# Side chains at the interface of a minibinder with a FluMu gp41 family protein

The starting design is a 93-residue minibinder that rests its second and third helices against a Mu-like prophage FluMu gp41 family protein from Gammaproteobacteria. All structures and outcomes here are computational predictions, untested by experiment.

Target sequence: MSESITLQTPITRGETVISVVSITDTMRQAGSLRGLKLIDVMNSDVDSLITLLPRVTEPALTPTEVAGMDTWDFAQMALGVSAFLQPSSPESKKPVAESKSK

Starting binder sequence: SIAAKEARVEELLKQLGQWRNLAKWLLQQAKKVMKIMANLTGDPDAKRIKELMRYFAKKQFKKYPEMSEEDKEIILEMLDVYVEVLVEEWRLQ

Backbone model:
């Protein structure tokens, strides 16, 4: 499942304007994390995300475009990565009722 | 006060039943956004962080069409209150 982000500040490449960026299933390939620590990606480390996002975006962003992105858009991209990394299928978890004891 | 807002968040979490784990995950994402915005801007703004978190939460809600409107509203209020806590705590540092 991809995560689609609409940019508040579109990225311009000459006459081309990028206003929607997707985080793709490339995120699930081990090679996408090459040179990165999973814990840093999970904690939304800015430098780690600047390295990761060019590998996993459609259209593929450059590191310069990621580093220069509007801060609101960058935070949305970080959340998109987190949504992709969300642990466990909801189908495999049972709701946990809060228990109380007297 | 911060304590009153934290108590409100806990109260709202108790109302959610099956959606509590999603709500806790969203609170963790709000903390990450707070750190990012503080690092990138030096002056995190609660209004902008609330807008960002509400937008993100509504995207997550679309993955769960069975979620009631009441539960969605509880989660959104919880996020607003928690962002206020995060920004207030940052300003006391």
């Amino acid at each position: 499942m991809s995560e689609s982000i609409t940019l508040q500040t579109p990225i311009t490449r000459g006459e081309t304007v990028i206003s929607v960026v997707s985080i793709t299933d490339t995120m699930r390939q081990a090679g996408s994390l090459r040179g990165l620590k999973l814990i840093d990606v999970m904690n939304s480390d800015v430098d780690s995300l600047i390295t990761l996002l060019p590998r996993v975006t459609e259209p593929a962003l450059t590191p310069t475009e990621v580093a220069g992105m509007d801060t609101w858009d960058f935070a949305q991209m970080a959340l998109g990565v987190s949504a992709f990394l969300q642990p466990s299928s909801p189908e495999s978890k049972k709701p946990v009722a809060e228990s109380k004891s007297k | 006060s911060i304590a009153a807002k934290e108590a409100r968040v806990e109260e709202l979490l108790k109302q959610l039943g099956q959606w509590r784990n999603l709500a806790k995950w969203l609170l963790q994402q709000a903390k990450k956004v707070m750190k990012i915005m503080a690092n990138l801007t030096g002056d995190p703004d609660a209004k902008r962080i609330k807008e960002l978190m509400r937008y993100f939460a509504k995207k997550q809600f679309k993955k769960y069409p069975e979620m009631s409107e009441e539960d969605k509203e509880i989660i959104l209020e919880m996020l607003d209150v928690y962002v206020e806590v995060l920004v207030e705590e940052w300003r006391l540092q």

Binder helix 2 runs from W25, against target S82, A83 and Q86, to L40 and T41, against target T71. Between them, binder Q29 and V33 meet target L79, as do L52 and F56 from helix 3. Further along helix 3, K59 and K63 form salt bridges with target E3. Each variant is made from and compared with the baseline, the best design so far, and all mutations are in the binder.

## The two contact helices

With K to D at position 63, the design ranks worse. The charge reversal in helix 3 trades the salt bridge to target E3 for one to target K94. The pose shifts and binder W25 leaves target A83 and Q86, so the new pairing may come at the expense of packing.

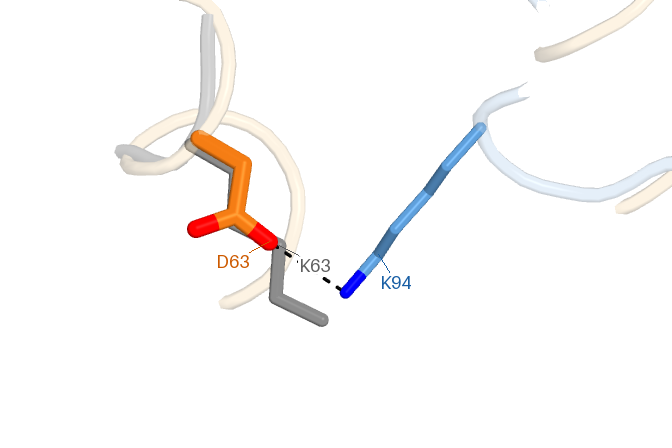
K to D at position 63 beside target K94, with the old binder laid onto the new pose, the old side chain gray, the new one orange and the target blue. Here and below, any dashes link polar atoms that lie close in one sampled model; some don't hold up in repeat predictions, and the text doesn't count them.

Changing R to K at position 20 leaves predicted binding unchanged. Both side chains are positive, and neither keeps a lasting contact with the target from this site in helix 2.

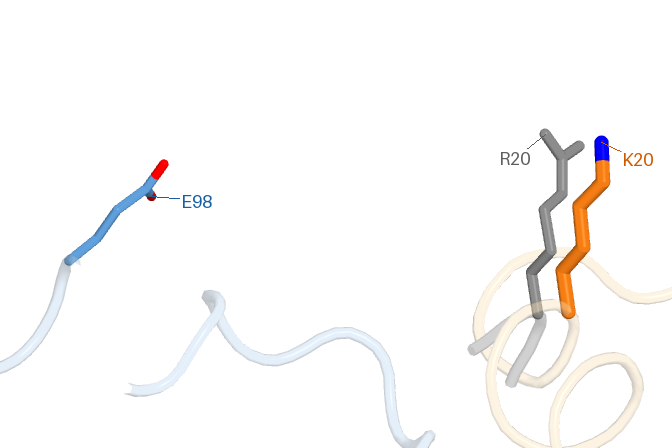
R to K at position 20, with target E98.

The mutation F to V at position 56 is predicted to impair binding. From helix 3, the ring lies against target L79 and A83, whereas valine only grazes L79. The binder moves, and its Q29 also loses L79, suggesting that valine is too short to support the original arrangement.

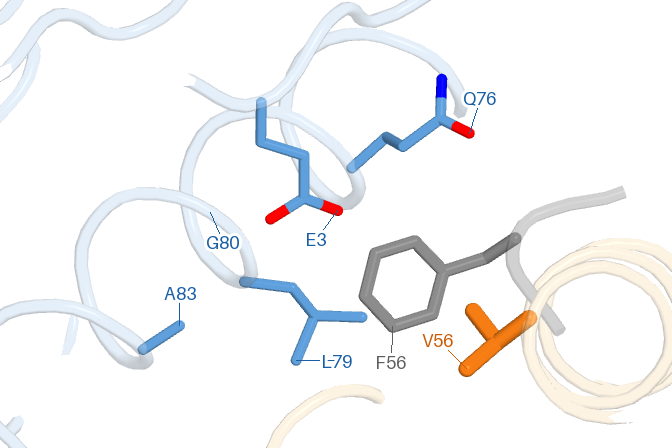
F to V at position 56, with target Q76, L79 and A83.

## Helix 2 and the neighbouring loops

Computed binding goes up when G to T at position 17 is combined with K to N at position 32. In a loop, T17 brushes target S92, K93 and K94, where glycine had no stable contact. In helix 2, N32 keeps lysine's hydrogen bond to the backbone of target M42 and adds packing against N43 and S44. A short amide may fit this polar patch more closely, although the gain cannot be assigned to either mutation alone. Both enter the baseline.

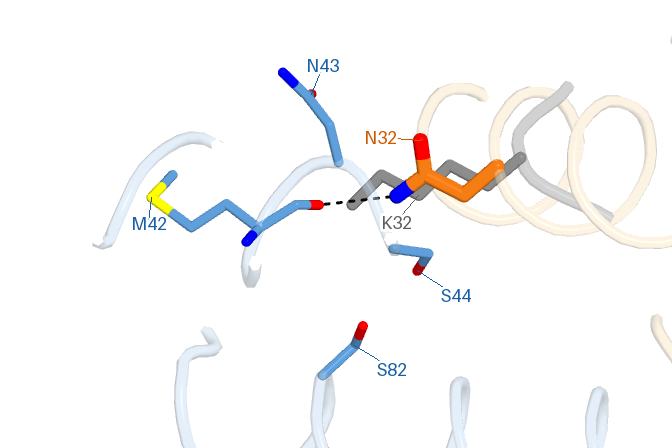
K to N at position 32, with target M42, N43 and S44.

A variant carrying T to P at position 17 and Y to D at position 64 is predicted to bind worse. Both loop positions lose touch with the target, 17 with S92 to K94 and 64 with P90, and binder W19 comes off target E91. Proline's restricted backbone, the missing ring or the added charge could each contribute.

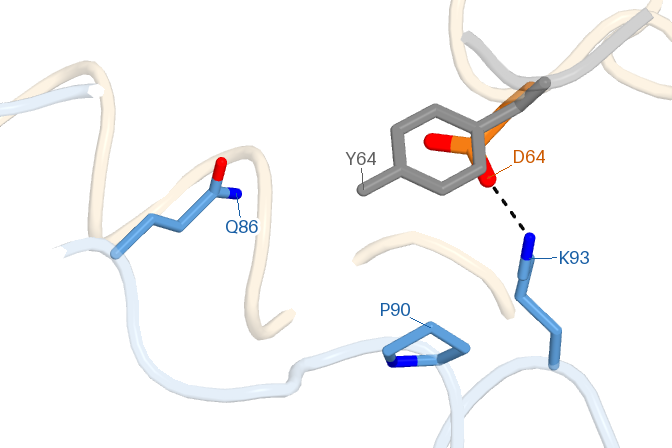
Y to D at position 64, with target Q86, P90 and K93.

On the new baseline, R to K at position 20 again ranks about the same. Arginine now rests against target K94, while lysine only skims P90 and S92, so the K94 contact appears dispensable.

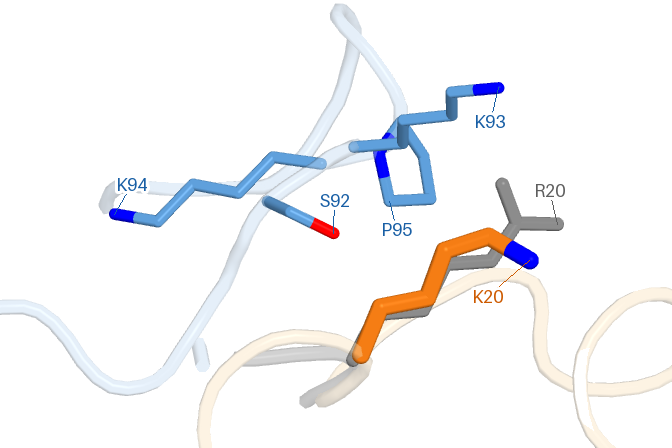
R to K at position 20, with target S92, K93 and K94.

Predicted binding is greatly reduced by W to K at position 25. Tryptophan spreads from helix 2 across target S82, A83 and Q86, but lysine makes only glancing contact with Q86 and S88. The pose changes, and binder L22 loses target P90. A thin, charged chain probably cannot replace the broad surface of the indole ring.

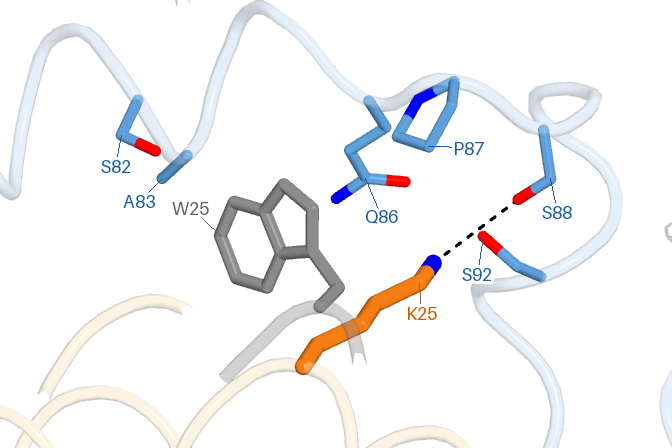
W to K at position 25, with target S82, A83 and Q86.

## Along the target helix from T71 to L79

With M to A at position 37, the design is predicted to bind better. Methionine in helix 2 touches target T71 and W72, and alanine keeps only W72. Meanwhile binder I36 gains target A75 and binder N32 gains a hydrogen bond to target S44, although binder L52 loses W72. The smaller side chain may let helix 2 sit more snugly. A37 is carried forward with T17 and N32.

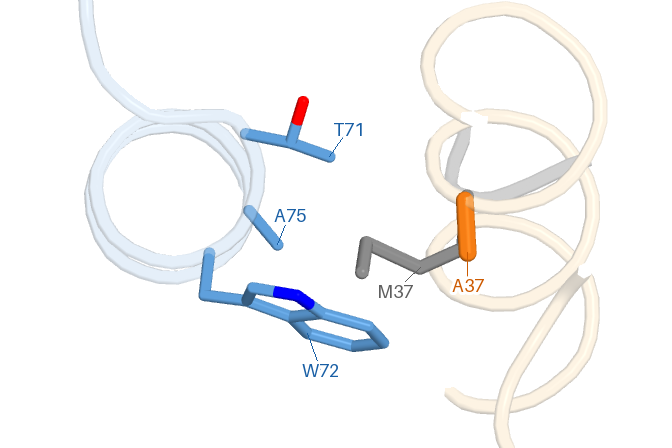
M to A at position 37, with target T71, W72 and A75.

Computed binding holds steady after Y to K at position 55. In this baseline the helix 3 tyrosine scarcely reaches target Q76, and lysine does the same, so there seems to be little packing to lose.

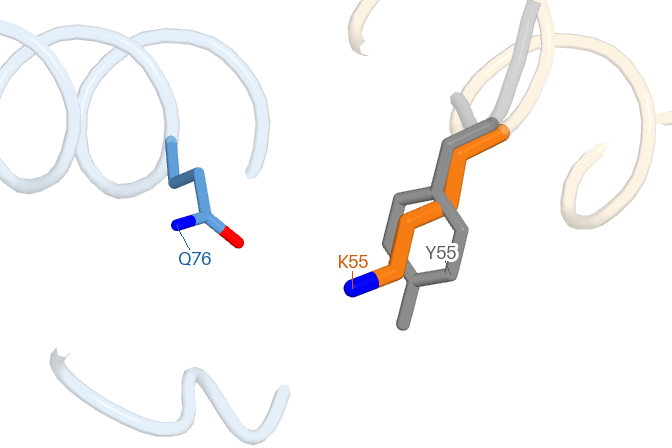
Y to K at position 55, with target Q76.

Pairing K to R at position 31 with Y to E at position 55 also leaves the ranking about level. Position 31 in helix 2 engages the target with neither side chain, and glutamate gives up the faint contact with target Q76. Position 55 thus appears to tolerate either charge.

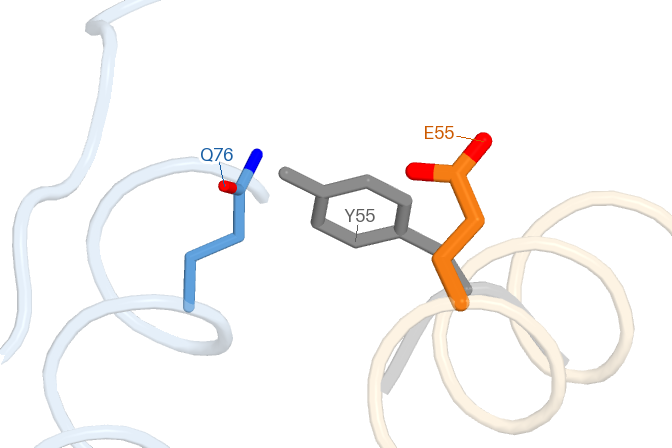
Y to E at position 55, with target Q76.

The variant with V to W at position 33 ranks far worse. Valine in helix 2 sits against target L79, and tryptophan reaches A75 as well. However, the pose shifts, binder I36 loses A75, and binder N32 loses both its packing and its hydrogen bond with target S44. The large ring seems to gain its own contact by displacing its neighbours.

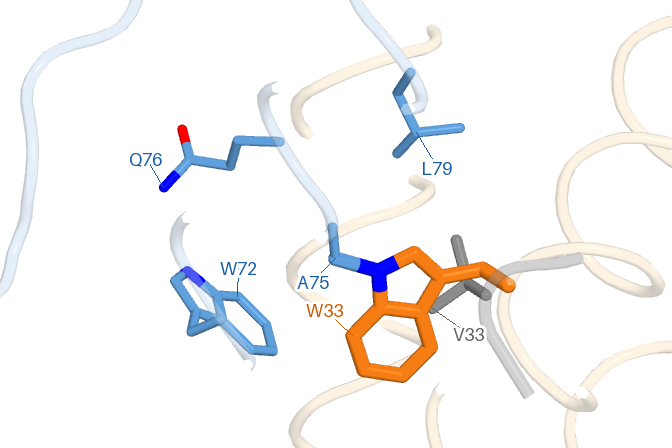
V to W at position 33, with target A75 and L79.

## The target loop around P90 and the edge of the L79 patch

Predicted binding is unchanged by Y to S at position 64. The loop tyrosine now hydrogen bonds to target Q86, while serine merely brushes P90. The ring therefore looks unnecessary here, which hints that the earlier paired loss involved aspartate or P17, though the baselines differ.

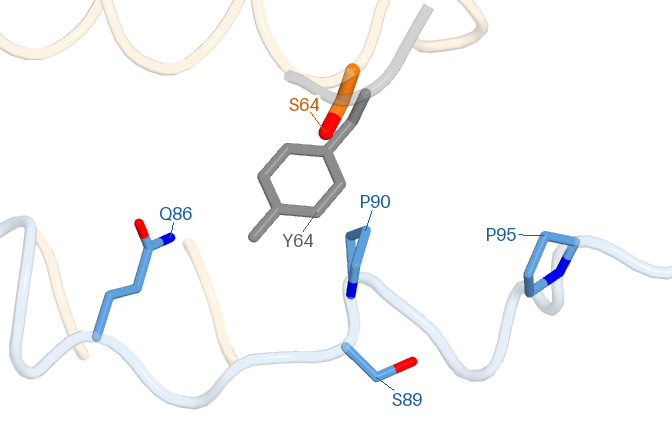
Y to S at position 64, with target Q86 and P90.

Together, R to M at position 20 and L to F at position 22 rank level with the baseline. Early in helix 2, methionine drops arginine's marginal contact with target E91. F22 lies against target P90 as leucine did and adds a hydrogen bond between their backbones. Binder E66 also comes near the like-charged target E91, so small gains and costs may cancel.

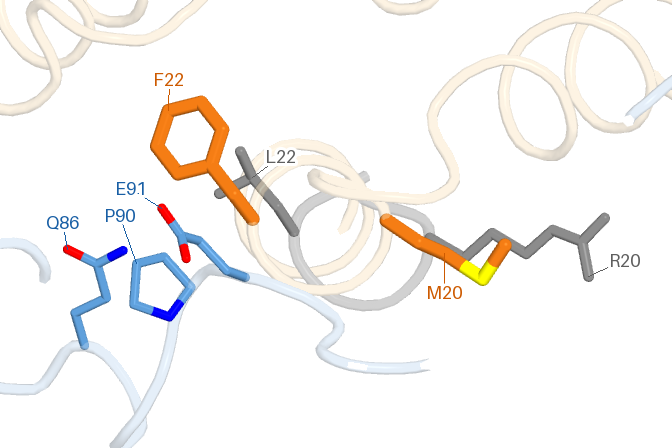
R to M at position 20 and L to F at position 22, with target Q86, P90 and E91.

Mutating M to V at position 53 makes no clear difference to computed binding. Methionine reaches target L79 from helix 3, and valine does not. That contact may be secondary, or new hydrogen bonds may compensate, from binder K14 to target K94 and from binder N21 to target S89 and P90.

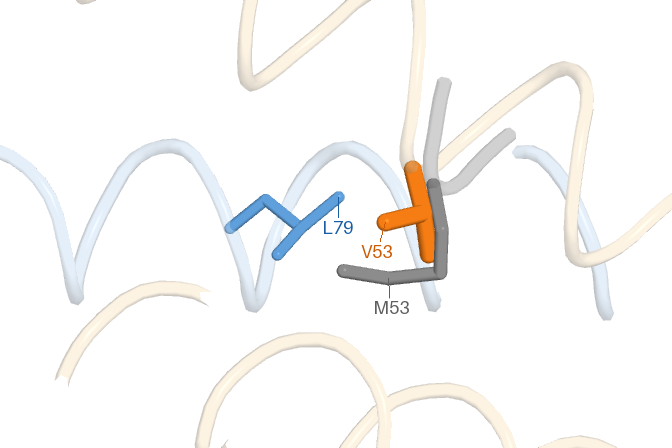
M to V at position 53, with target L79.

## The flanks of the interface

Computed binding goes down sharply with N to L at position 32 and L to V at position 40, both in helix 2. L32 still lies against target N43 and S44, but its side chain cannot form asparagine's hydrogen bonds to M42 and S44. V40 keeps the contact with target T71, while binder L52 loses target A75. The missing hydrogen bonds are a plausible cause, but neither mutation is tested alone.

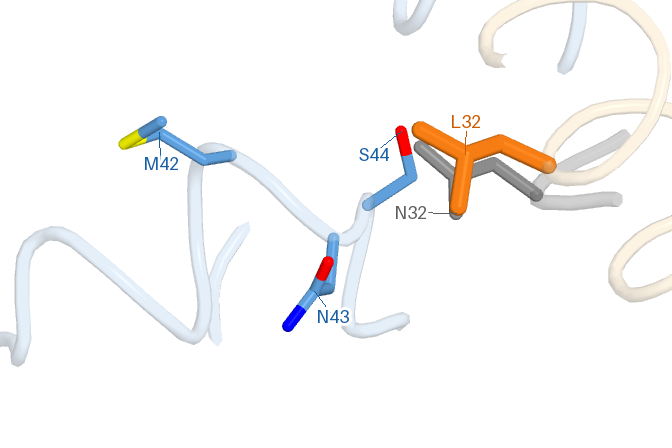
N to L at position 32, with target M42, N43 and S44.

With E to K at position 66, the design ranks about the same. The loop glutamate only grazes target K93 and lysine finds no regular partner, which suggests that charge matters little here.

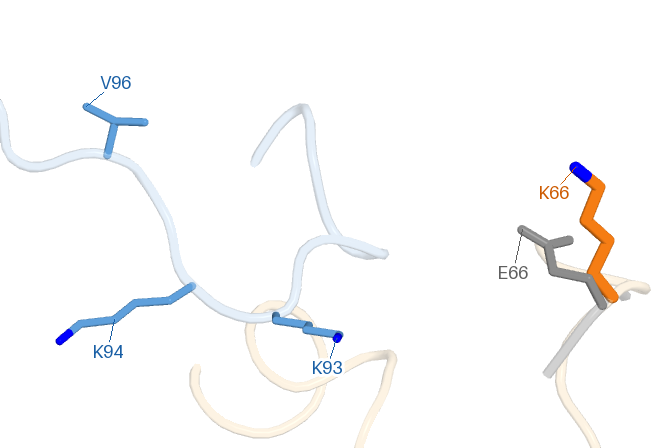
E to K at position 66, with target K93, K94 and V96.

## The interface as a whole

The best design carries G to T at position 17, K to N at position 32 and M to A at position 37. It ranks far better than the start, and its interface is predicted with confidence.

Final binder sequence: SIAAKEARVEELLKQLTQWRNLAKWLLQQAKNVMKIAANLTGDPDAKRIKELMRYFAKKQFKKYPEMSEEDKEIILEMLDVYVEVLVEEWRLQ

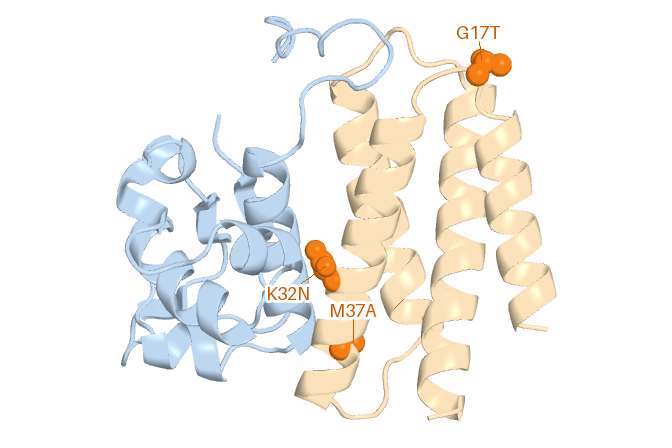
The final complex, with the target pale blue, the binder pale orange and side chains that differ from the start as orange spheres.

The predictions favor a binder that surrounds target L79 with mostly hydrophobic side chains of the appropriate size: compact V33 and large F56, accompanied by L52 and by Q29, which also hydrogen bonds to target S82. They favor a broad aromatic ring at position 25, against target S82, A83 and Q86, and a small residue at 37, beside target W72. A short hydrogen-bonding side chain at 32 appears to suit target M42 to S44, although N32, like T17, is assessed only in paired mutations.

Binder positions 20, 22, 31, 53, 55 and 66 tolerate the substitutions tried, and 64 accepts serine. The predictions argue against a bulky ring at 33, lysine at 25, a short side chain at 56 and a negative charge at 63, as well as the combinations of P17 with D64 and L32 with V40.